Student: The target is an HTH hxlR-type domain-containing protein: MDTIGVSGREPVCIPSVEEVAEFRRVVNTVIGKWKIDILFVLLAGPRRFGELRRLLPGITQTMLTSQLRALEADGLVGRTAFATIPPRVDYELTGAAYALKPIFADLVGWSRNRKGLAPSVQGVCATAEEGWGAQDA

The starting minibinder is: SGLTKRMIKELMKMIMAFMKAQGVSKSKRRAVMKAARRALERLAREGASINEIILAVEKILKEIFGGGQELHENIDDLLDYMDDYLDENQ

A model of the two together, with the target as the first chain:
Amino acid sequence: MDTIGVSGREPVCIPSVEEVAEFRRVVNTVIGKWKIDILFVLLAGPRRFGELRRLLPGITQTMLTSQLRALEADGLVGRTAFATIPPRVDYELTGAAYALKPIFADLVGWSRNRKGLAPSVQGVCATAEEGWGAQDA
Amino acid sequence: SGLTKRMIKELMKMIMAFMKAQGVSKSKRRAVMKAARRALERLAREGASINEIILAVEKILKEIFGGGQELHENIDDLLDYMDDYLDENQ
Repeated sequence: MDTIGVSGREPVCIPSVEEVAEFRRVVNTVIGKWKIDILFVLLAGPRRFGELRRLLPGITQTMLTSQLRALEADGLVGRTAFATIPPRVDYELTGAAYALKPIFADLVGWSRNRKGLAPSVQGVCATAEEGWGAQDA
Repeated sequence: SGLTKRMIKELMKMIMAFMKAQGVSKSKRRAVMKAARRALERLAREGASINEIILAVEKILKEIFGGGQELHENIDDLLDYMDDYLDENQ
């Protein structure tokens, strides 16, 4: 990380070109209409596809499939297929995605502090009976 | 790539197994199988995309079975499994 002197008393470190490129890639990996919602719903544990669709009101079959395939390709979601009757496919966060939880918490905290709101209560999560996105309407 | 006769046969087997597991009556199973075969054969001739195939099967199943949160979730699971099968075999 490169350091630039700032008018005043202390130098300010800025990220390198490589670090900025890495940050941009990371942000692009999680940005998407439904990707953040899916990641947050999966924080509560593995879900079947049908449960995910129920917990994400308004998402279509094809949109959910597309988003899950993208998250899987980026290594954020794991997929386990069971050849039962009927067939079942479970989705869950990878370790890499789960490590994003404290980072997202810090972002929310930063946003709330900037707006003068009370700090978030740690551990507020959607339940299996509540859709994550449905609470935001 | 395209929807082959082998793929149609496999999709039809998945639909039948699903309906039996859900306890669907023989007459409804026959109706679904007839509608699904007709639709899948048409979609194959038209060169339909995976998304078009999945949406057509969704429509057939949900129209015949009606509403019910658990049944719709089970249908959605089946459709996701079919999507994966089609993606791997086209």

Tutor: Every structure and binding outcome here comes from prediction, not from measurement.

Student: Binder Asp83, on helix 4, only grazes target Thr65 and Arg69. What's the binding verdict on Asp83Leu?

Tutor: Indifferent: no real change is predicted, so the starting design remains the parent, the one we mutate and compare against. Leucine rests against target Thr62 and Thr65, but packing lost elsewhere may offset that gain.

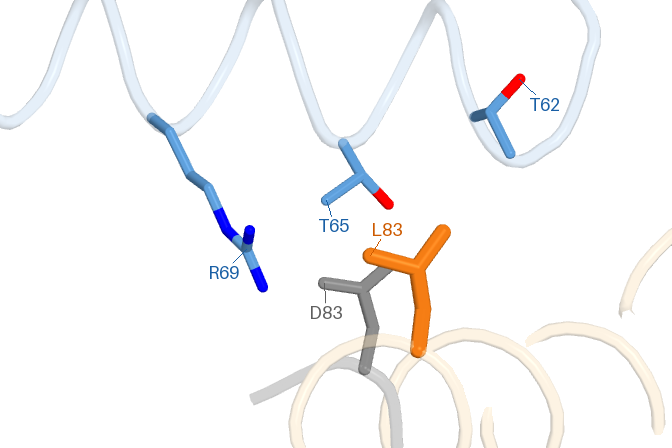
Asp83Leu beside target Thr62, Thr65 and Arg69, with the old side chain gray, the new one orange and target residues blue. Throughout, dashed lines are the polar contacts of just the one model drawn; only those that persist from model to model count as bonds in the text.

Student: Binder Lys62, on helix 3, sits near the similarly charged target Arg53. Is Lys62Gln a poorer binder than the parent?

Tutor: Yes, it is predicted to be far poorer, with no reliable bound arrangement. Removing a repulsion sounds helpful, so the contacts don't explain this.

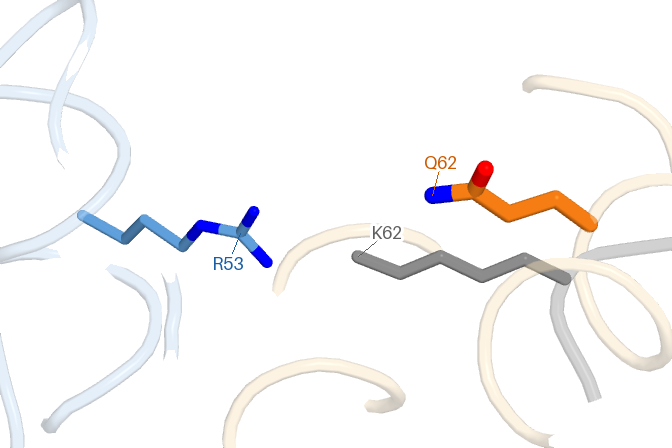
Lys62Gln beside target Arg53.

Student: Consider Ala17Glu with Asp77Val. On binder helix 1, Ala17 brushes target Ile85. On helix 4, Asp77 forms a salt bridge with target Arg48 and hydrogen bonds to the backbone of Phe49 and Gly50. Does the pair raise, lower or preserve binding?

Tutor: It lowers predicted binding sharply, leaving the binder's placement uncertain. Valine cannot make aspartate's polar contacts, a plausible cause, though either mutation could be responsible.

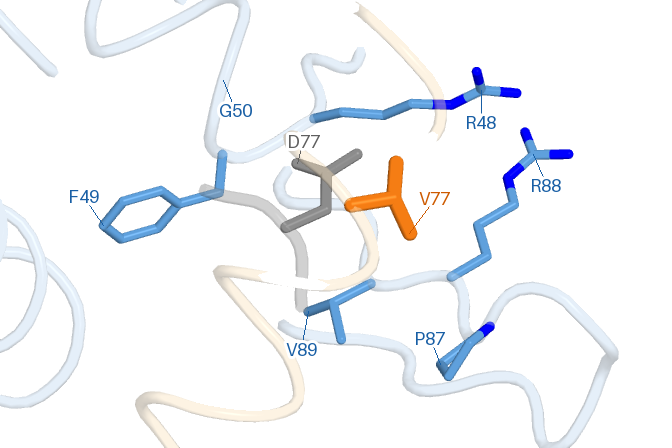
Asp77Val among target Arg48, Phe49, Gly50 and Pro87.

Student: Binder Glu58, on helix 3, forms a salt bridge with target Arg53. What's the verdict on Glu58Gln?

Tutor: Indifferent: computed binding is about the same, and the parent stays. Glutamine only skims target Arg53 and Gln61, suggesting that this salt bridge contributes little.

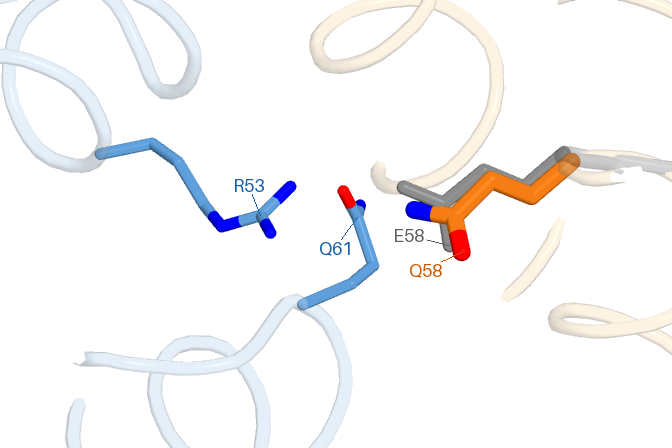
Glu58Gln beside target Arg53 and Gln61.

Student: Asp77Met alone replaces the binder aspartate that holds target Arg48 and the neighboring backbone. Is this candidate a poorer binder?

Tutor: Yes, far poorer in the prediction, and no dependable complex emerges. Methionine lacks the carboxylate that probably anchors this spot.

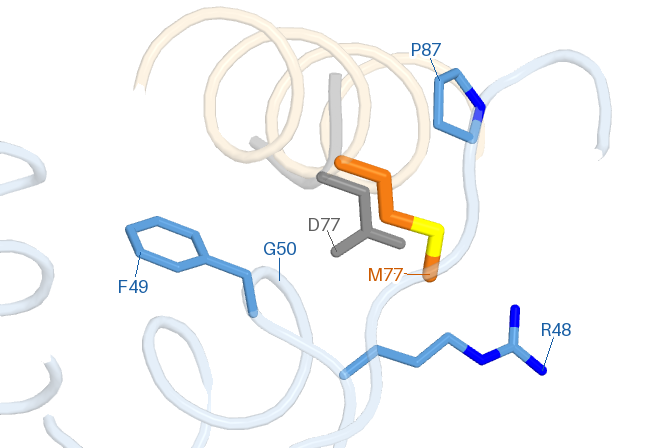
Asp77Met among target Arg48, Phe49, Gly50 and Pro87.

Student: Consider Asn51His with Asp76Leu. Binder Asn51, on helix 3, touches target Thr62. Binder Asp76, on helix 4, lies against target Phe49 and pairs with Arg53. Does binding rise, fall or hold?

Tutor: It is predicted to fall. The histidine hydrogen bonds to target Thr62, and the leucine meets Gly50 and Arg53. However, that arginine loses its salt bridges to binder positions 76 and 58. Their combined loss may be the cost, but the mutations' effects cannot be separated.

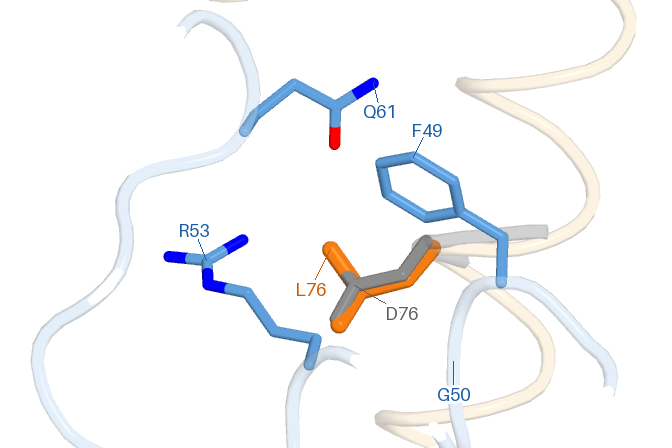
Asp76Leu among target Phe49, Gly50, Arg53 and Gln61.

Student: What's the verdict on Asp77His, again replacing the binder's partner for target Arg48?

Tutor: Unfavorable: much weaker predicted binding, without a trustworthy pose. A bulky, mostly neutral ring is probably a poor substitute for a small anion beside the target's backbone.

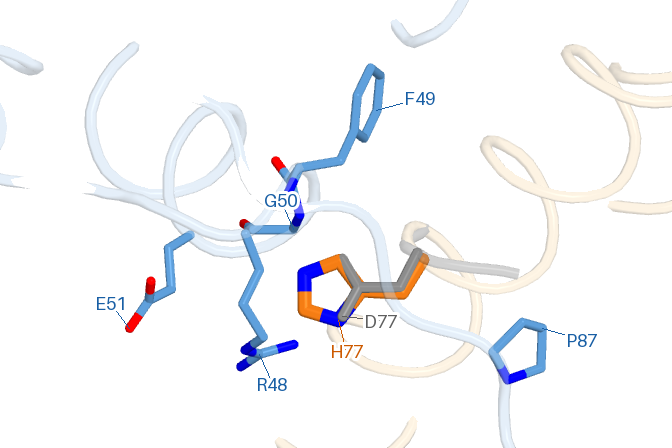
Asp77His, laid onto the parent's pose, near target Arg48, Phe49, Gly50 and Glu51.

Student: Binder Glu73, on helix 4, touches target Gly50 and forms salt bridges with Arg48 and Arg54. Is Glu73Arg a poorer binder?

Tutor: Yes, it is expected to be far poorer, and it cannot be placed with confidence. Reversing the charge likely turns attraction to those arginines into repulsion.

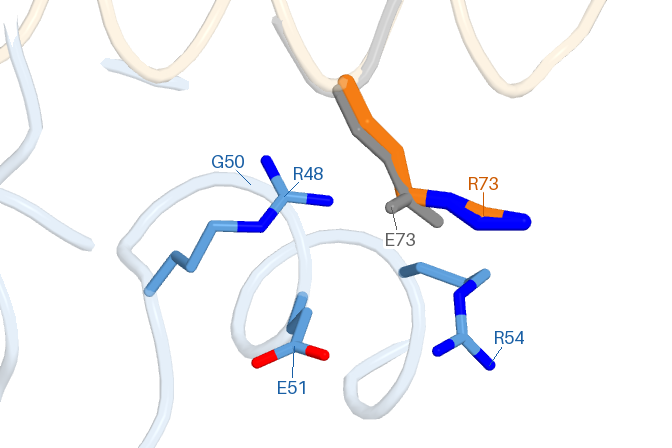
Glu73Arg, laid onto the parent's pose, near target Arg48, Gly50, Glu51 and Arg54.

Student: Consider Asp77Leu, where the binder meets target Arg48, Phe49 and Gly50. Does it raise, lower or preserve binding?

Tutor: It greatly lowers modelled binding, and the docking is uncertain. Leucine branches like aspartate but is nonpolar, so similar shape seems insufficient.

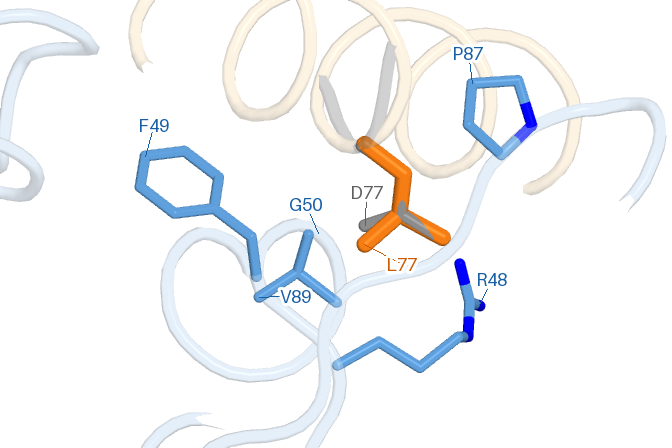
Asp77Leu, laid onto the parent's pose, near target Arg48, Phe49, Gly50 and Val89.

Student: Binder Ala21, on helix 1, touches target Ile85. Binder Asp80, on helix 4, rests against target Phe49 and hydrogen bonds to Tyr91. What's the verdict on Ala21Glu with Asp80Gly?

Tutor: Unfavorable: weaker predicted binding. The glutamate reaches target Ile85 and Pro86, while the glycine scarcely meets Phe49, Gln61 and Val89, and packing shifts elsewhere. Glycine gives up the Tyr91 bond and may loosen the helix, although Ala21Glu could share the blame.

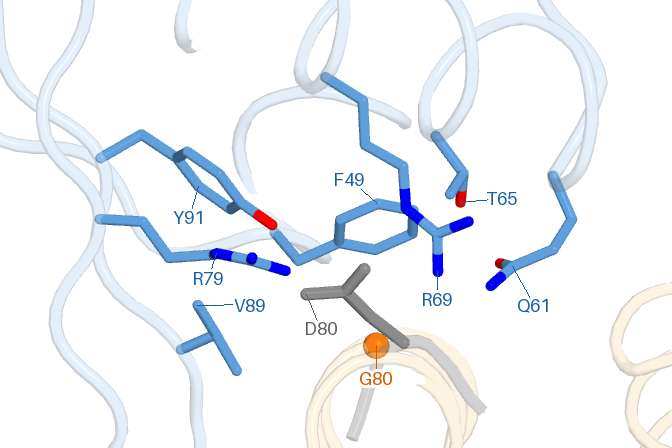
Asp80Gly among target Phe49, Gln61, Val89 and Tyr91.

Student: Asp77Ser puts a small polar residue where the binder's aspartate engages target Arg48 and the adjacent backbone. Is it a poorer binder?

Tutor: Yes, far poorer by prediction, with no convincing complex. Serine can hydrogen bond, so aspartate's charge or reach probably matters too.

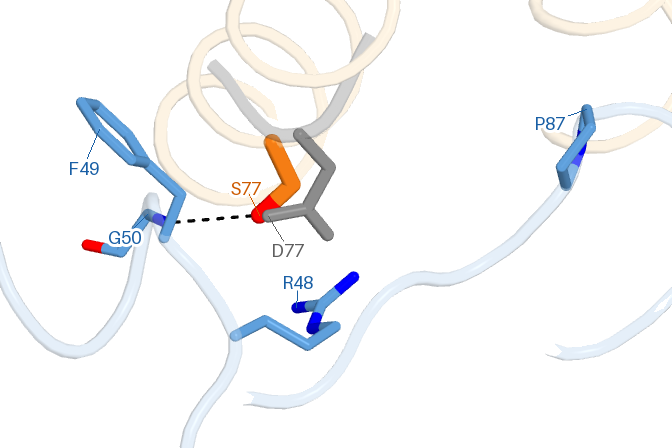
Asp77Ser among target Arg48, Phe49, Gly50 and Pro87.

Student: Consider Leu79Asp. Binder Leu79, on helix 4, leans against target Gln61. Does binding rise, fall or hold?

Tutor: Computed binding falls steeply, and the bound position is unresolved. Aspartate may sacrifice nonpolar packing and partly bury a charge, which is costly even against an arginine-rich target.

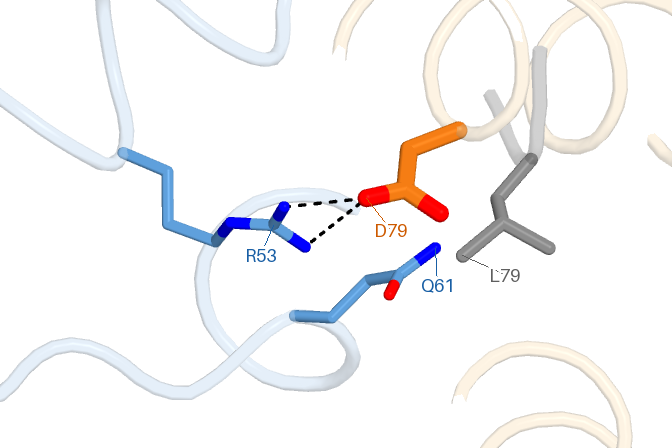
Leu79Asp beside target Arg53 and Gln61.

Student: What's the verdict on Glu73Gln, which neutralizes the binder's partner for target Arg48 and Arg54?

Tutor: Unfavorable: much weaker predicted binding, again without a reliable pose. Glutamine is about glutamate's size, so this candidate and Glu73Arg together point to a need for negative charge.

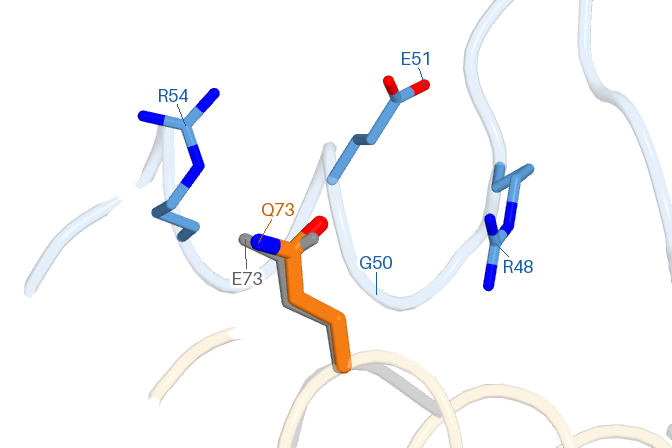
Glu73Gln among target Arg48, Gly50, Glu51 and Arg54.

Student: Binder Tyr81, on helix 4, lies against Pro87 in a target loop. Is Tyr81Arg a poorer binder?

Tutor: Yes, it is modelled as far poorer, with no clear placement. Aromatic rings sit well on proline; arginine probably loses that fit while adding positive charge near target Arg88.

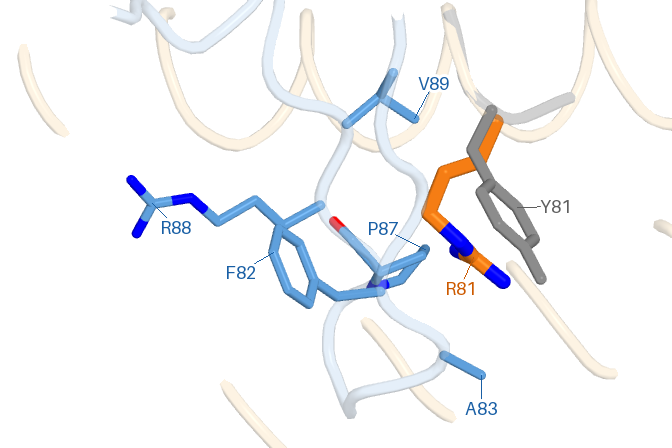
Tyr81Arg, laid onto the parent's pose, near target Ala83, Pro87, Arg88 and Val89.

Student: Consider Asp76Tyr with Asp80Glu. Both binder aspartates touch target Phe49, the first also pairing with Arg53 and the second bonding to Tyr91. Does this raise, lower or preserve binding?

Tutor: It raises predicted binding, and this candidate becomes the parent. Binder Tyr76 covers target Phe49, Gly50 and Arg53, with a backbone hydrogen bond to Gln61. Binder Glu80 keeps the Phe49 and Tyr91 contacts, touches target Val89, hydrogen bonds to Thr65 and forms a salt bridge with Arg69. Glutamate's longer reach may explain the gain, but this pair alone cannot establish that.

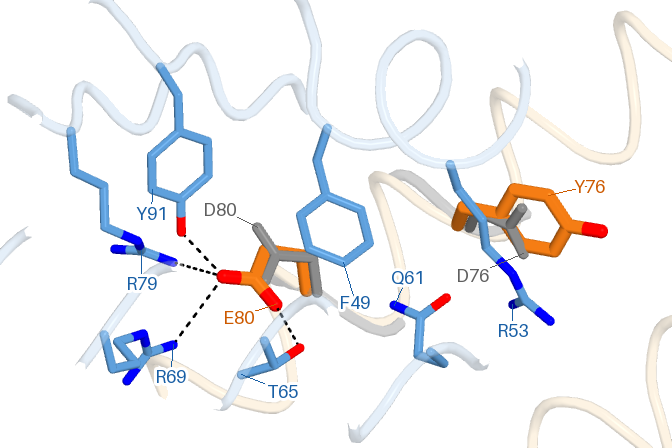
Asp76Tyr and Asp80Glu among target Phe49, Arg53, Gln61, Thr65, Arg69 and Tyr91.

Student: In this parent, binder Asp87 on helix 4 forms a salt bridge with target Arg69. What's the verdict on Asp87Glu?

Tutor: Favorable: stronger predicted binding, so the mutation is carried forward. Glutamate makes the same salt bridge, so the contacts don't explain the gain, though extra length might ease the geometry.

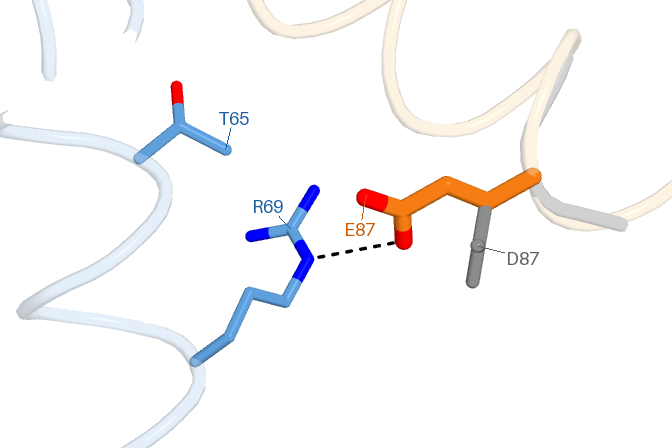
Asp87Glu beside target Thr65 and Arg69.

Student: Binder Asp84, also on helix 4, forms a salt bridge with target Arg79. Is Asp84Ile a poorer binder than the updated parent?

Tutor: No, it is predicted to be better, and it becomes the parent. Isoleucine nestles against Arg79 and Val89 on the target's strands. Binder Glu87 gains packing against target Arg69, while binder Glu80 loses some against target Thr65. Nonpolar contact here seems worth more than the salt bridge.

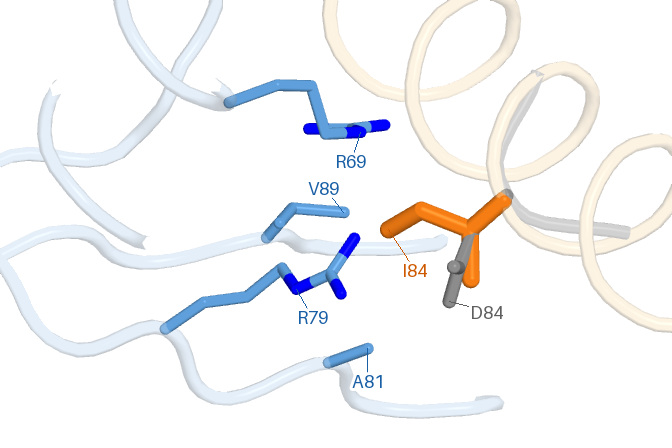
Asp84Ile among target Arg69, Arg79, Ala81 and Val89.

Student: Consider Glu80Ile. Binder Glu80 touches target Phe49 and Val89, hydrogen bonds to Thr65 and Tyr91, and pairs with Arg69. Does binding rise, fall or hold?

Tutor: Predicted binding falls sharply, so glutamate stays. Isoleucine fits against target Phe49, Thr65 and Val89 but makes none of those polar bonds, and binder Asp77 loses its hold on target Arg88 and the Val89 backbone. As the glycine candidate also suggests, this position probably needs an acid.

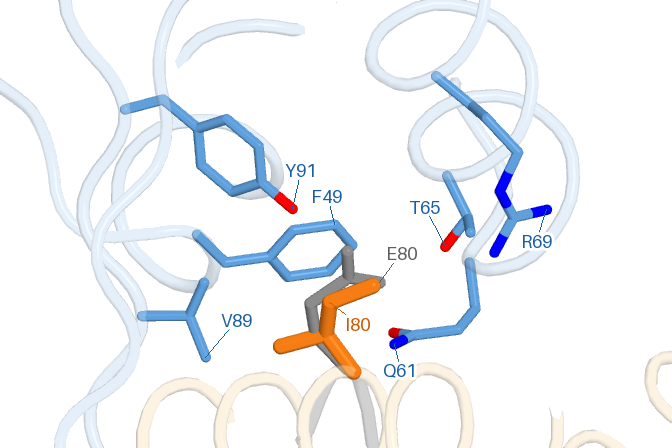
Glu80Ile among target Phe49, Thr65, Arg69, Val89 and Tyr91.

Student: Binder Tyr76 lies across target Phe49, Gly50 and Arg53. What's the verdict on reverting it with Tyr76Asp?

Tutor: Indifferent: no real change in computed binding, and the parent keeps tyrosine. Aspartate gives up target Gly50 but regains the Arg53 salt bridge, apparently an even trade. That suggests Asp80Glu drove the earlier paired gain, although the surrounding sequence has since changed.

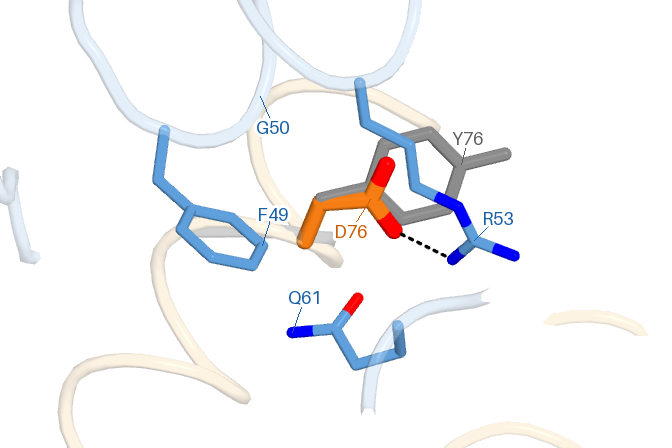
Tyr76Asp among target Phe49, Gly50, Arg53 and Gln61.

Student: Which candidate ranks best overall?

Tutor: The one carrying Asp76Tyr, Asp80Glu, Asp84Ile and Asp87Glu. It is predicted to bind far better than the starting design, with a confidently modelled interface.

Its sequence is: SGLTKRMIKELMKMIMAFMKAQGVSKSKRRAVMKAARRALERLAREGASINEIILAVEKILKEIFGGGQELHENIYDLLEYMDIYLEENQ

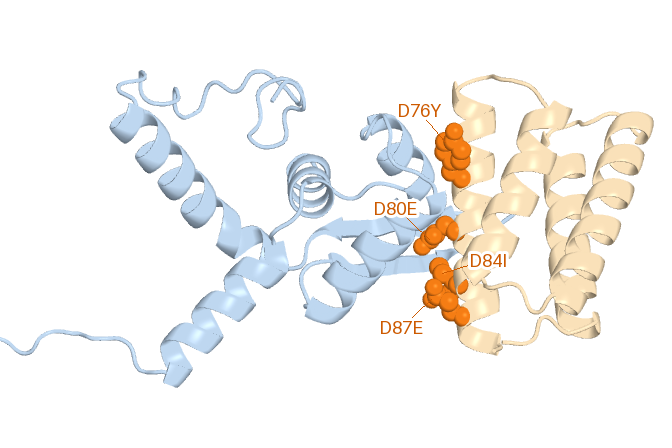
The whole final complex, with the target pale blue, the binder pale orange and side chains that differ from the start as orange spheres.

Student: What does this target want from a binder?

Tutor: The predictions favor an interface carried by binder helix 4, with acids at particular places. Glu73 faces target Arg54, Asp77 holds target Arg48 and nearby backbone, and Glu80 reaches target Thr65, Arg69 and Tyr91. At binder position 87, also facing Arg69, glutamate is preferred to aspartate.

Between those acids, they favor packing side chains: Leu79 against target Gln61, Tyr81 against target Pro87 and its neighbors, and Ile84 against target Arg79 and Val89. There is more freedom at binder position 76, which takes tyrosine or aspartate, and the starting design tolerates glutamine at 58 or leucine at 83.

The predictions argue against removing the binder's acids at 73, 77 or 80, or placing aspartate at 79 or arginine at 81. They also favor keeping Lys62 over glutamine, even though its contacts offer no reason.